The target is a YdhG-like domain-containing protein from Cytophagales.

Target sequence: MKATPNQKSDHVTSLLADNLEKSLYIKAEEIRQWLLDTPGISEAVKYKIPFYDFHGPLIYFNPQKDHLIIGFTKGTRIEDPFGLLIGDQKQIRHFMLDDIVDFRETLPFYIDEAIRINKILKK

Starting nanobody (VHH), numbered sequentially along the chain: EVQLVESGGGLVQPGGSLRLSCVGSGRTDDIAFYGWYRQAPGQEPEFLARINDDGKIFYADSVKGRFTISRDLAKSTVYLQMDYLKPEDTAVYYCNAVLNSEYRFAWGQGTQVTVSS

A model of the two together, with the target as the first chain:
Amino acid sequence: MKATPNQKSDHVTSLLADNLEKSLYIKAEEIRQWLLDTPGISEAVKYKIPFYDFHGPLIYFNPQKDHLIIGFTKGTRIEDPFGLLIGDQKQIRHFMLDDIVDFRETLPFYIDEAIRINKILKK
Amino acid sequence: EVQLVESGGGLVQPGGSLRLSCVGSGRTDDIAFYGWYRQAPGQEPEFLARINDDGKIFYADSVKGRFTISRDLAKSTVYLQMDYLKPEDTAVYYCNAVLNSEYRFAWGQGTQVTVSS
Repeated sequence: MKATPNQKSDHVTSLLADNLEKSLYIKAEEIRQWLLDTPGISEAVKYKIPFYDFHGPLIYFNPQKDHLIIGFTKGTRIEDPFGLLIGDQKQIRHFMLDDIVDFRETLPFYIDEAIRINKILKK
Repeated sequence: EVQLVESGGGLVQPGGSLRLSCVGSGRTDDIAFYGWYRQAPGQEPEFLARINDDGKIFYADSVKGRFTISRDLAKSTVYLQMDYLKPEDTAVYYCNAVLNSEYRFAWGQGTQVTVSS
């Protein structure tokens, strides 16, 4: 399976570029590429923010000027071995990212778990 | 809102110890976790330690066994005890907190630690 160039939404690109400071935009694009490299993931703007689908709602980006909130739509089902998921909602949990917080050693685990959960739930 | 103030940095010889303090004020009851990070000149910031509101503690492998995070809830203070310090530990050390209901960060101003022979 191969990602195609036309999976990347210009609307998502503009939204991220317009709403994040440059250094954080670069990090957001790195994370976005991780998601889009996974076969079957698609992106679209919903509720004025980027959403990612994989067998249903998966992840969303909620950009703030100086930080990025990454929402896991089924976050309560994810084991949190690093203690980095926050929130008190029934299903959604959030990963908080700014210019200082490291994500490369932790966030891929949460993304992989979200993907696994959506595969399981679609059966 | 939460404000955080670090203290305890300074100059120390290799093999020495320092204890950093991070005093929180304001809505400290909304904190999901406190963390310690450091940033050396020209380097990316590095996670060191975290303590969650349930008391669970996490360490980066680079400091495990040498650094100890602890807290005093009555004083709204988090500590980082740093032992067996090495020149590569030289950095500005930052305390942070993540606010659970506000989905915001609070960061201190940083405290310089210099390990030099």

All structures and effects on binding described here come from computational prediction, not from laboratory measurement.

## Candidate 1: positions 52 and 100

The binder substitutions p.Asn52Lys in CDR2 and p.Asn100Lys in CDR3 together come out ahead of the starting design in the prediction. Asn52 hydrogen-bonds to the backbone of target Gly83. The longer, positively charged Lys52 lies against that glycine, forms a salt bridge with target Asp80 and hydrogen-bonds to the backbone of target Leu85.

Lys100 gives up the hydrogen bond from Asn100 to the backbone of target Gly87 and finds no lasting partner, while binder Val98 gains contact with target Met96. Lys52 looks like the source of the gain, but neither substitution is tested alone. Both carry forward in the new incumbent.

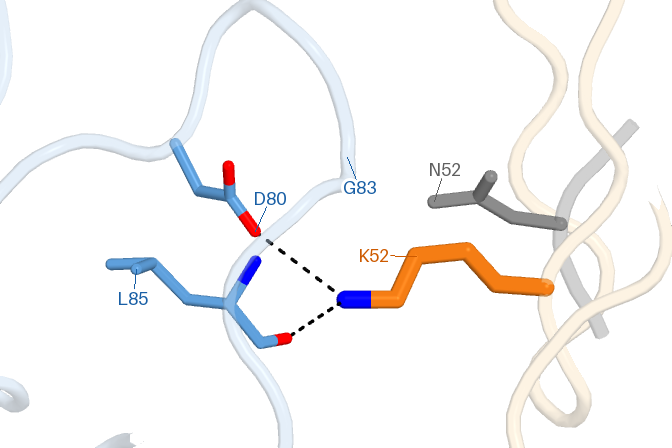
Binder p.Asn52Lys beside target Asp80, Gly83 and Leu85, with the old side chain in gray, the new one in orange and target residues in blue. In every panel, a dashed line is a polar contact in that particular model; the text follows the consensus of the predictions, so the two can differ.

## Candidate 2: position 105

In CDR3, p.Phe105Leu is predicted to be strongly deleterious relative to the incumbent. Phe105 spreads across target His67, Met96, Leu97, Asp98 and Val101, whereas leucine no longer reaches Leu97 or Val101. The side chain is still hydrophobic, which suggests that this patch also calls for the breadth and flat shape of the ring.

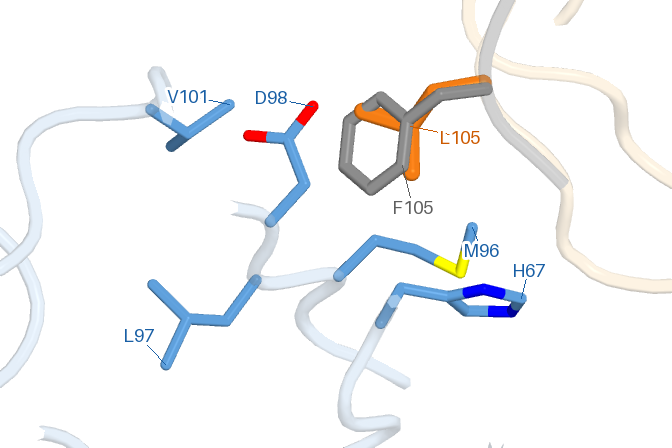
Binder p.Phe105Leu with target His67, Met96, Leu97, Asp98 and Val101.

## Candidate 3: position 103

With p.Tyr103Arg, also in CDR3, the design comes out behind in the prediction. Both residues hydrogen-bond through their backbone to target His67 and rest against target Ile69, His94 and Met96. Only tyrosine also touches target Ile86 and hydrogen-bonds to target Gln89. A flexible, charged chain is probably a poor substitute for a rigid ring that covers nonpolar surface while holding a hydroxyl in place.

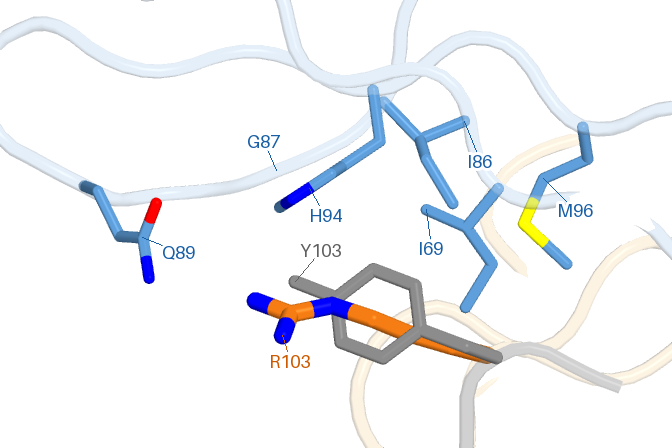
Binder p.Tyr103Arg among target Ile69, Ile86, Gln89, His94 and Met96.

## Candidate 4: positions 50 and 104

Combining p.Arg50Ser in CDR2 with p.Arg104Phe in CDR3 is predicted to be severely damaging. In the incumbent, Arg50 hydrogen-bonds to the backbone of target Phe82 and lies along target Gly83 and Leu84, while Arg104 only grazes target His67 and Met96. The variant cannot be placed reliably on the target, so its contacts are unknown. Losing Arg50 is the likelier cause, though the two effects cannot be separated.

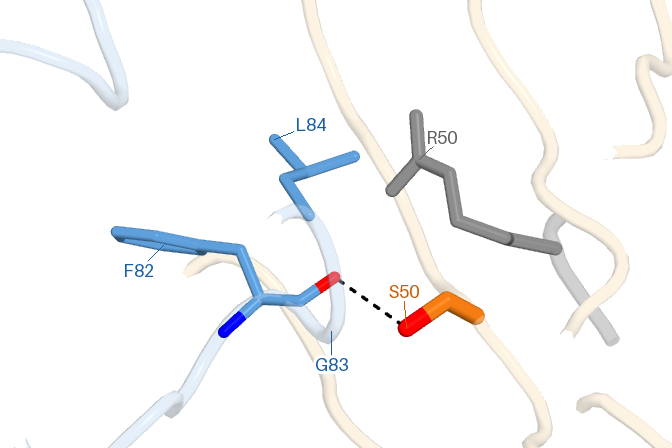
Binder p.Arg50Ser next to target Phe82, Gly83 and Leu84.

## Candidate 5: position 52

The single substitution p.Lys52Leu comes out far behind the incumbent in the prediction, and no dependable binding arrangement emerges. Leucine has no charged amino group, so its side chain can supply neither the salt bridge to target Asp80 nor the hydrogen bond to the backbone of target Leu85. This supports the idea that the polar tip of Lys52 matters, beyond any packing against target Gly83.

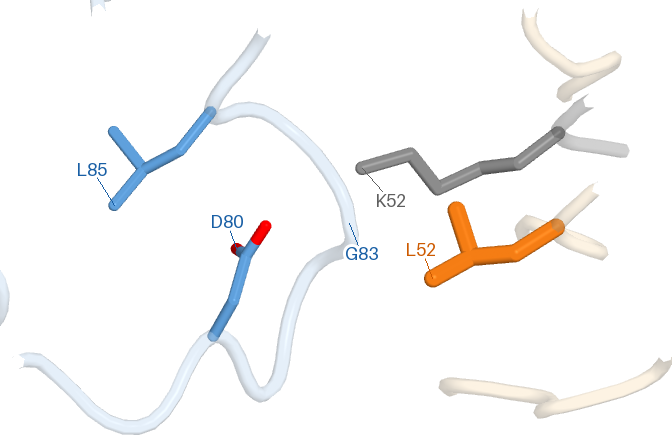
Binder p.Lys52Leu with target Asp80, Gly83 and Leu85.

## Candidate 6: positions 50 and 98

Here p.Arg50Trp is paired with p.Val98Arg in CDR3, and the result is predicted to be highly deleterious. The binder's position on the target becomes uncertain. A bulky indole may fit poorly where Arg50 follows the target loop from Phe82 to Leu84, and Arg98 puts a charge where valine meets the nonpolar target Met96. Either could be responsible.

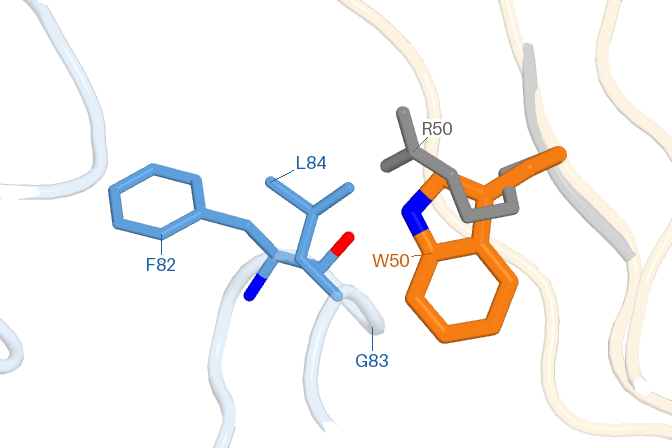
Binder p.Arg50Trp, overlaid on the earlier design's pose, near target Phe82, Gly83 and Leu84.

## Candidate 7: positions 58 and 103

A candidate carrying p.Phe58Gly in CDR2 and p.Tyr103Arg comes out far behind in the prediction, with no trustworthy model of the complex. Phe58 covers target Pro81, Phe82 and Gly83, and glycine has no side chain to do that job. Since Arg103 alone costs less in candidate 3, removing the Phe58 ring probably adds to the harm.

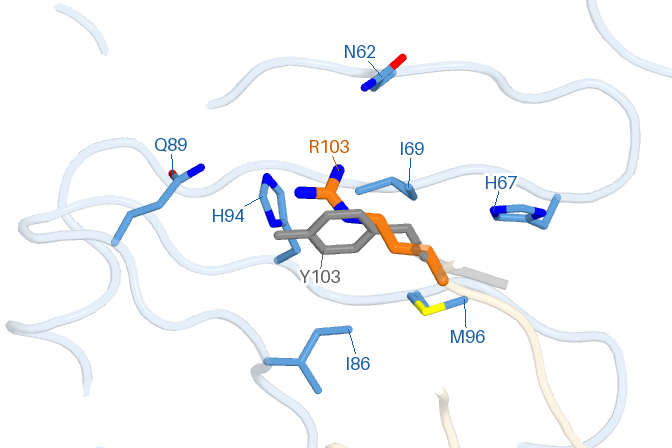
Binder p.Tyr103Arg surrounded by target His67, Ile69, Ile86, Gln89, His94 and Met96.

## Candidate 8: position 50

On its own, p.Arg50Thr is predicted to be deleterious. Threonine keeps a hydrogen bond to the backbone of target Phe82 but loses the packing against target Gly83 and Leu84, presumably because it is too short.

New contacts elsewhere do not compensate: binder Phe47 meets target Phe82, binder Trp107 meets target Val101, and binder Tyr103 hydrogen-bonds to target His94. Arginine seems to contribute through its length as well as its hydrogen bond.

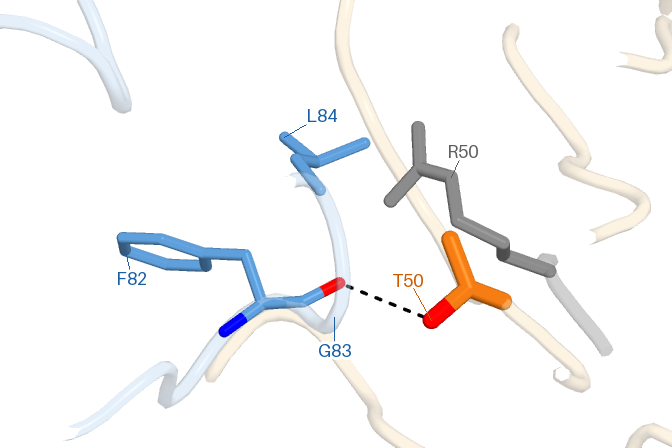
Binder p.Arg50Thr beside target Phe82, Gly83 and Leu84.

## Candidate 9: positions 50 and 105

Together, p.Arg50Lys and p.Phe105Ile are predicted to be very damaging. No convincing docked structure results, so any explanation rests on chemistry. Lysine keeps the charge beside target Phe82 but lacks arginine's flat guanidinium group, and branched isoleucine may cover the patch around target Met96 poorly. The pairing leaves open whether Lys50 alone would be tolerated.

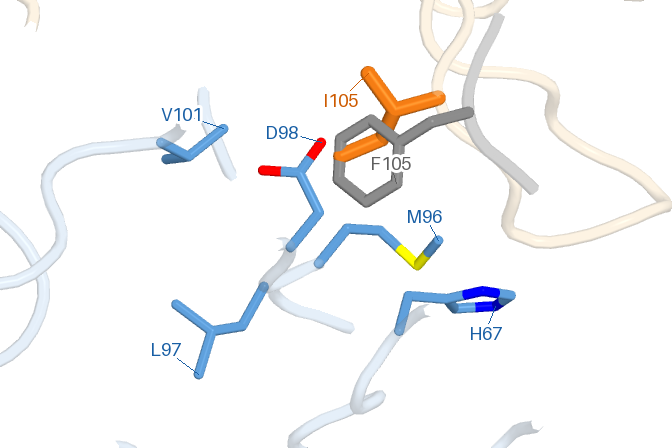
Binder p.Phe105Ile with target His67, Met96, Leu97, Asp98 and Val101.

## Candidate 10: position 105

The p.Phe105Ser variant comes out behind the incumbent in the prediction. Serine trades all of the ring's packing for a hydrogen bond to target Asp98. Binder Trp107 loses both its hydrogen bond and its packing with that aspartate, and binder Tyr103 swaps a hydrogen bond to target Gln89 for one to target His94.

The new polar contact apparently cannot replace the ring. The contacts do not explain why serine fares less badly than leucine.

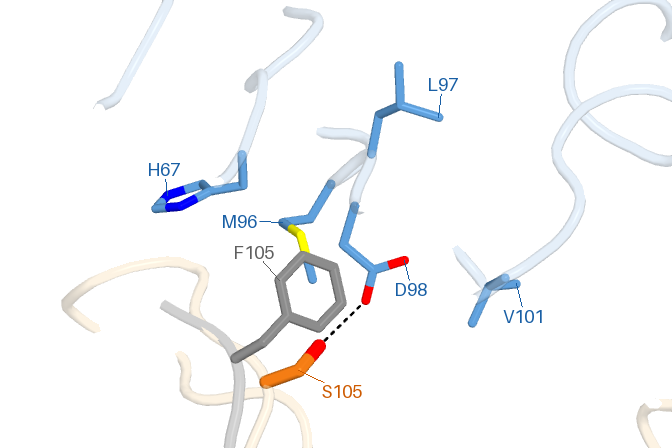
Binder p.Phe105Ser near target His67, Met96, Leu97, Asp98 and Val101.

## Candidate 11: position 33

In CDR1, p.Phe33Tyr is predicted to be beneficial. Tyrosine sits against target Leu84 and Ile86 just as phenylalanine does, preserving an aromatic face on these aliphatic side chains. Its hydroxyl shows no hydrogen bond to the target.

Binder Tyr103 gains a hydrogen bond to target His94, but that also appears in candidates 8 and 10, so the reason for the improvement is unclear. Tyr33 joins Lys52 and Lys100 in the incumbent.

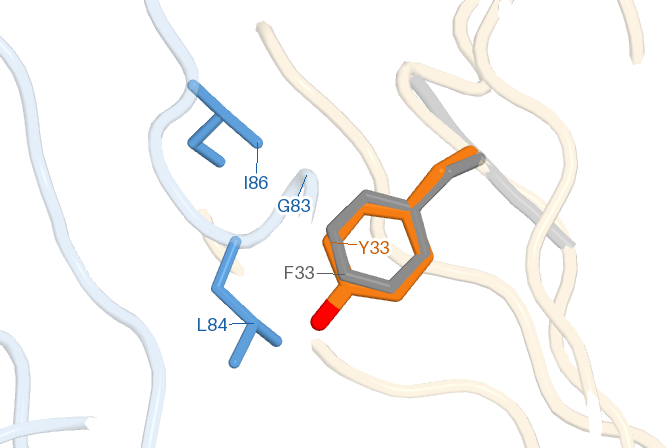
Binder p.Phe33Tyr beside target Gly83, Leu84 and Ile86.

## Candidate 12: position 105

Introducing p.Phe105Met into the updated incumbent is predicted to be damaging. Methionine retains contact with target Met96, Asp98 and Val101 but lets go of target His67 and Leu97. Like leucine, it covers only part of the phenylalanine footprint, again pointing to shape as well as hydrophobicity.

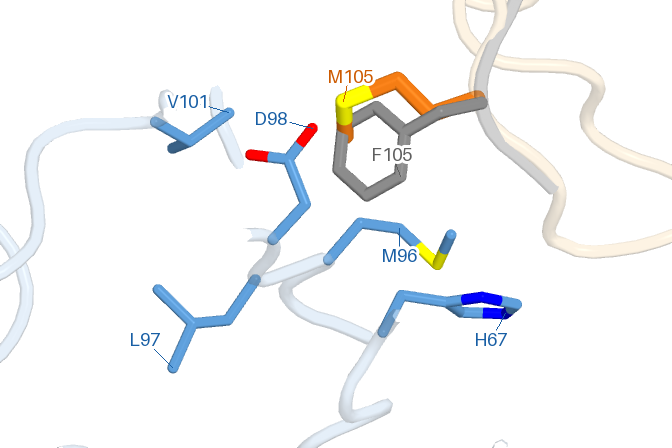
Binder p.Phe105Met with target His67, Met96, Leu97, Asp98 and Val101.

## Candidate 13: position 99

The CDR3 substitution p.Leu99Ser comes out ahead in the prediction. Leu99 has no persistent contact with the target, and Ser99 only brushes target Ile86. Further along the chain, binder Trp107 gains packing against target Val101. A small polar residue may let CDR3 settle differently, but the direct contacts explain little. Ser99 is kept, and this design becomes the incumbent.

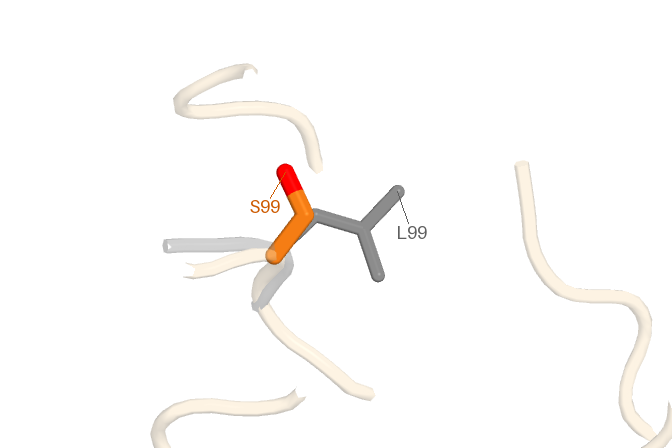
Binder p.Leu99Ser, with no target residue near enough to be drawn.

## Candidate 14: position 33

With p.Tyr33Arg, the candidate falls behind the incumbent in the prediction. Arginine still touches target Leu84 and adds a hydrogen bond to its backbone, but contact with target Ile86 disappears, as does that between binder Trp107 and target Val101. A ring spanning both nonpolar side chains appears to be worth more than the added hydrogen bond.

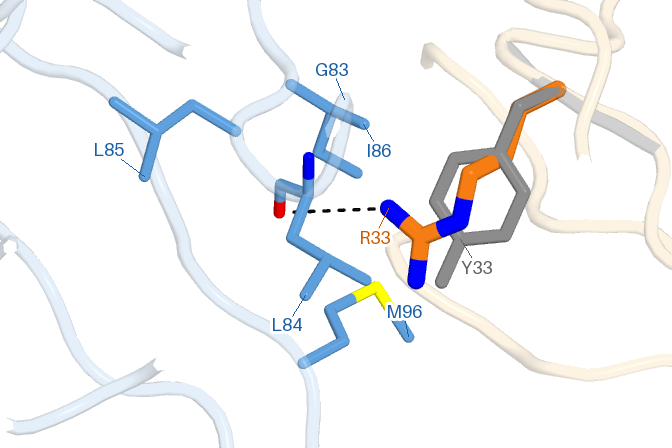
Binder p.Tyr33Arg among target Gly83, Leu84, Leu85, Ile86 and Met96.

## Candidate 15: positions 103 and 105

The pair p.Tyr103Asn and p.Phe105Leu is predicted to be strongly deleterious. Asn103 loses tyrosine's hydrogen bonds and packing, merely skimming target His67 and Met96. Leu105 again misses target Leu97 and Val101, and binder Trp107 also parts from Val101.

Target Asp102 picks up a hydrogen bond from binder Tyr37, packing from binder Phe47 and a salt bridge from binder Arg50. This may reflect a shifted binder, and it does not make up for the two missing rings.

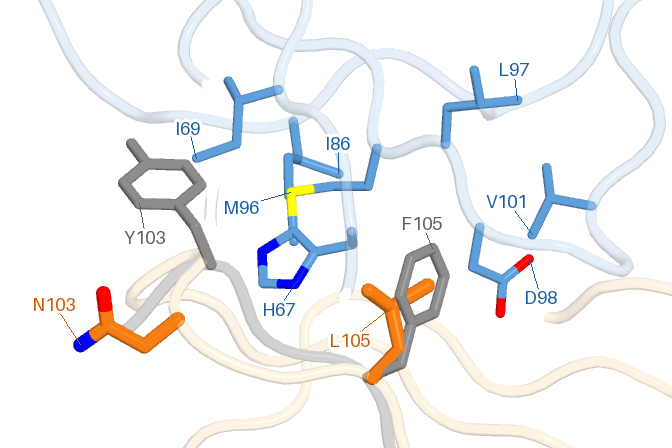
Binder p.Tyr103Asn and p.Phe105Leu with target His67, Ile69, Ile86, Met96, Leu97, Asp98 and Val101.

## Candidate 16: positions 52 and 103

Making p.Lys52Arg alongside p.Tyr103Pro leaves the design far behind in the prediction. Arg52 hydrogen-bonds to the backbones of target Gly83 and Leu85 but, despite its charge, makes no salt bridge with target Asp80. Pro103 keeps the backbone hydrogen bond to target His67 and the packing against target Ile69 and Ile86, while losing target Gln89, His94 and Met96.

Binder Phe105 exchanges target Leu97 and Val101 for Asp66, binder Trp107 loses target Val101, and binder Val98 gains target Ile86. The cost cannot be assigned to either substitution alone.

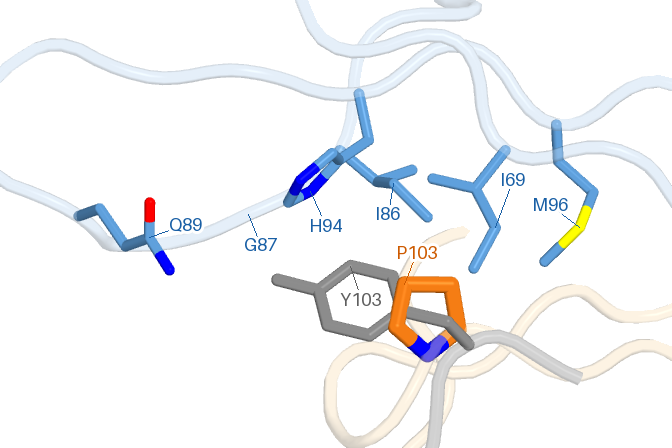
Binder p.Tyr103Pro near target Ile69, Ile86, Gln89, His94 and Met96.

## Candidate 17: positions 50 and 105

In combination, p.Arg50Tyr and p.Phe105Tyr are predicted to be severely damaging, and the binding geometry is left unresolved. A stiff ring at binder position 50 may not follow the target's Phe82 to Leu84 loop as arginine does, and a hydroxyl at 105 may crowd the patch around target Leu97 and Val101. Neither idea is tested separately.

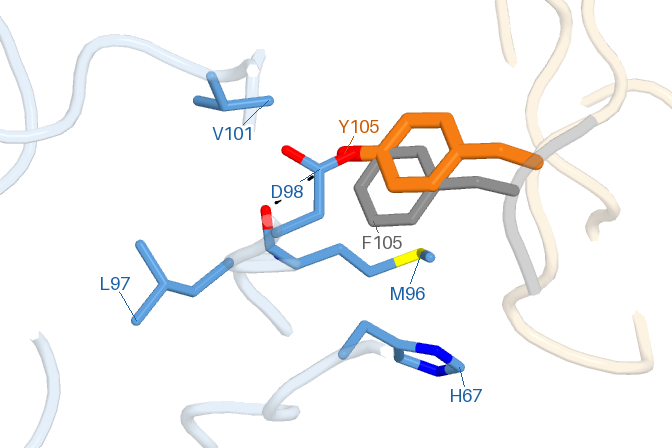
Binder p.Phe105Tyr with target His67, Met96, Leu97, Asp98 and Val101.

## The resulting design

The best design overall is candidate 13, which carries p.Phe33Tyr, p.Asn52Lys, p.Leu99Ser and p.Asn100Lys. It comes out far ahead of the starting nanobody in the prediction, and its interface is modelled with confidence.

Final sequence: EVQLVESGGGLVQPGGSLRLSCVGSGRTDDIAYYGWYRQAPGQEPEFLARIKDDGKIFYADSVKGRFTISRDLAKSTVYLQMDYLKPEDTAVYYCNAVSKSEYRFAWGQGTQVTVSS

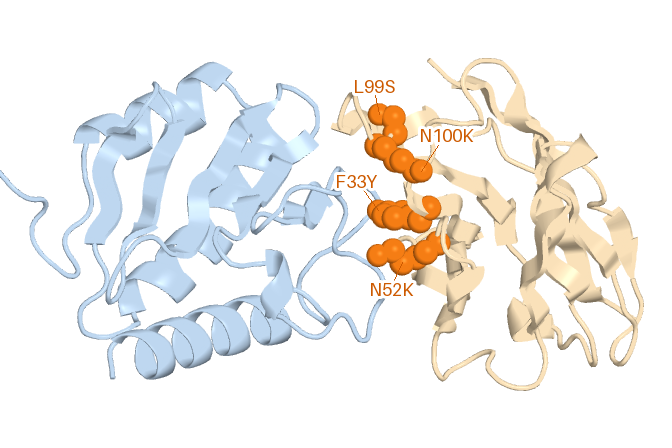
The whole final complex, with the target in pale blue, the binder in pale orange and side chains that differ from the start as orange spheres.

## What this target wants from a binder

Along the target loop from Asp80 to Ile86, the predictions favor long, basic binder side chains flanked by aromatic rings. Lys52 reaches target Asp80 and the loop backbone, and Arg50 both hydrogen-bonds to that backbone and lies along it. Phe58 covers target Pro81 to Gly83, while a ring at position 33, preferably tyrosine, spans target Leu84 and Ile86.

On the target strands around His67 and Met96, the predictions favor binder Tyr103 and Phe105, which outperform every replacement tried. Binder Val98 also touches target Met96, and the framework residues Tyr37, Pro45 and Trp107 cover the area around target Ile100, although none of these four is varied alone. At binder position 99, serine is preferred to leucine, perhaps indirectly, while Lys100 has no demonstrated role of its own.

The predictions argue against shortening Arg50, making position 52 nonpolar, or replacing the rings at 33, 103 and 105 with nonaromatic side chains. Where a candidate gives up an aromatic ring and gains a hydrogen bond, the exchange is predicted to be a loss.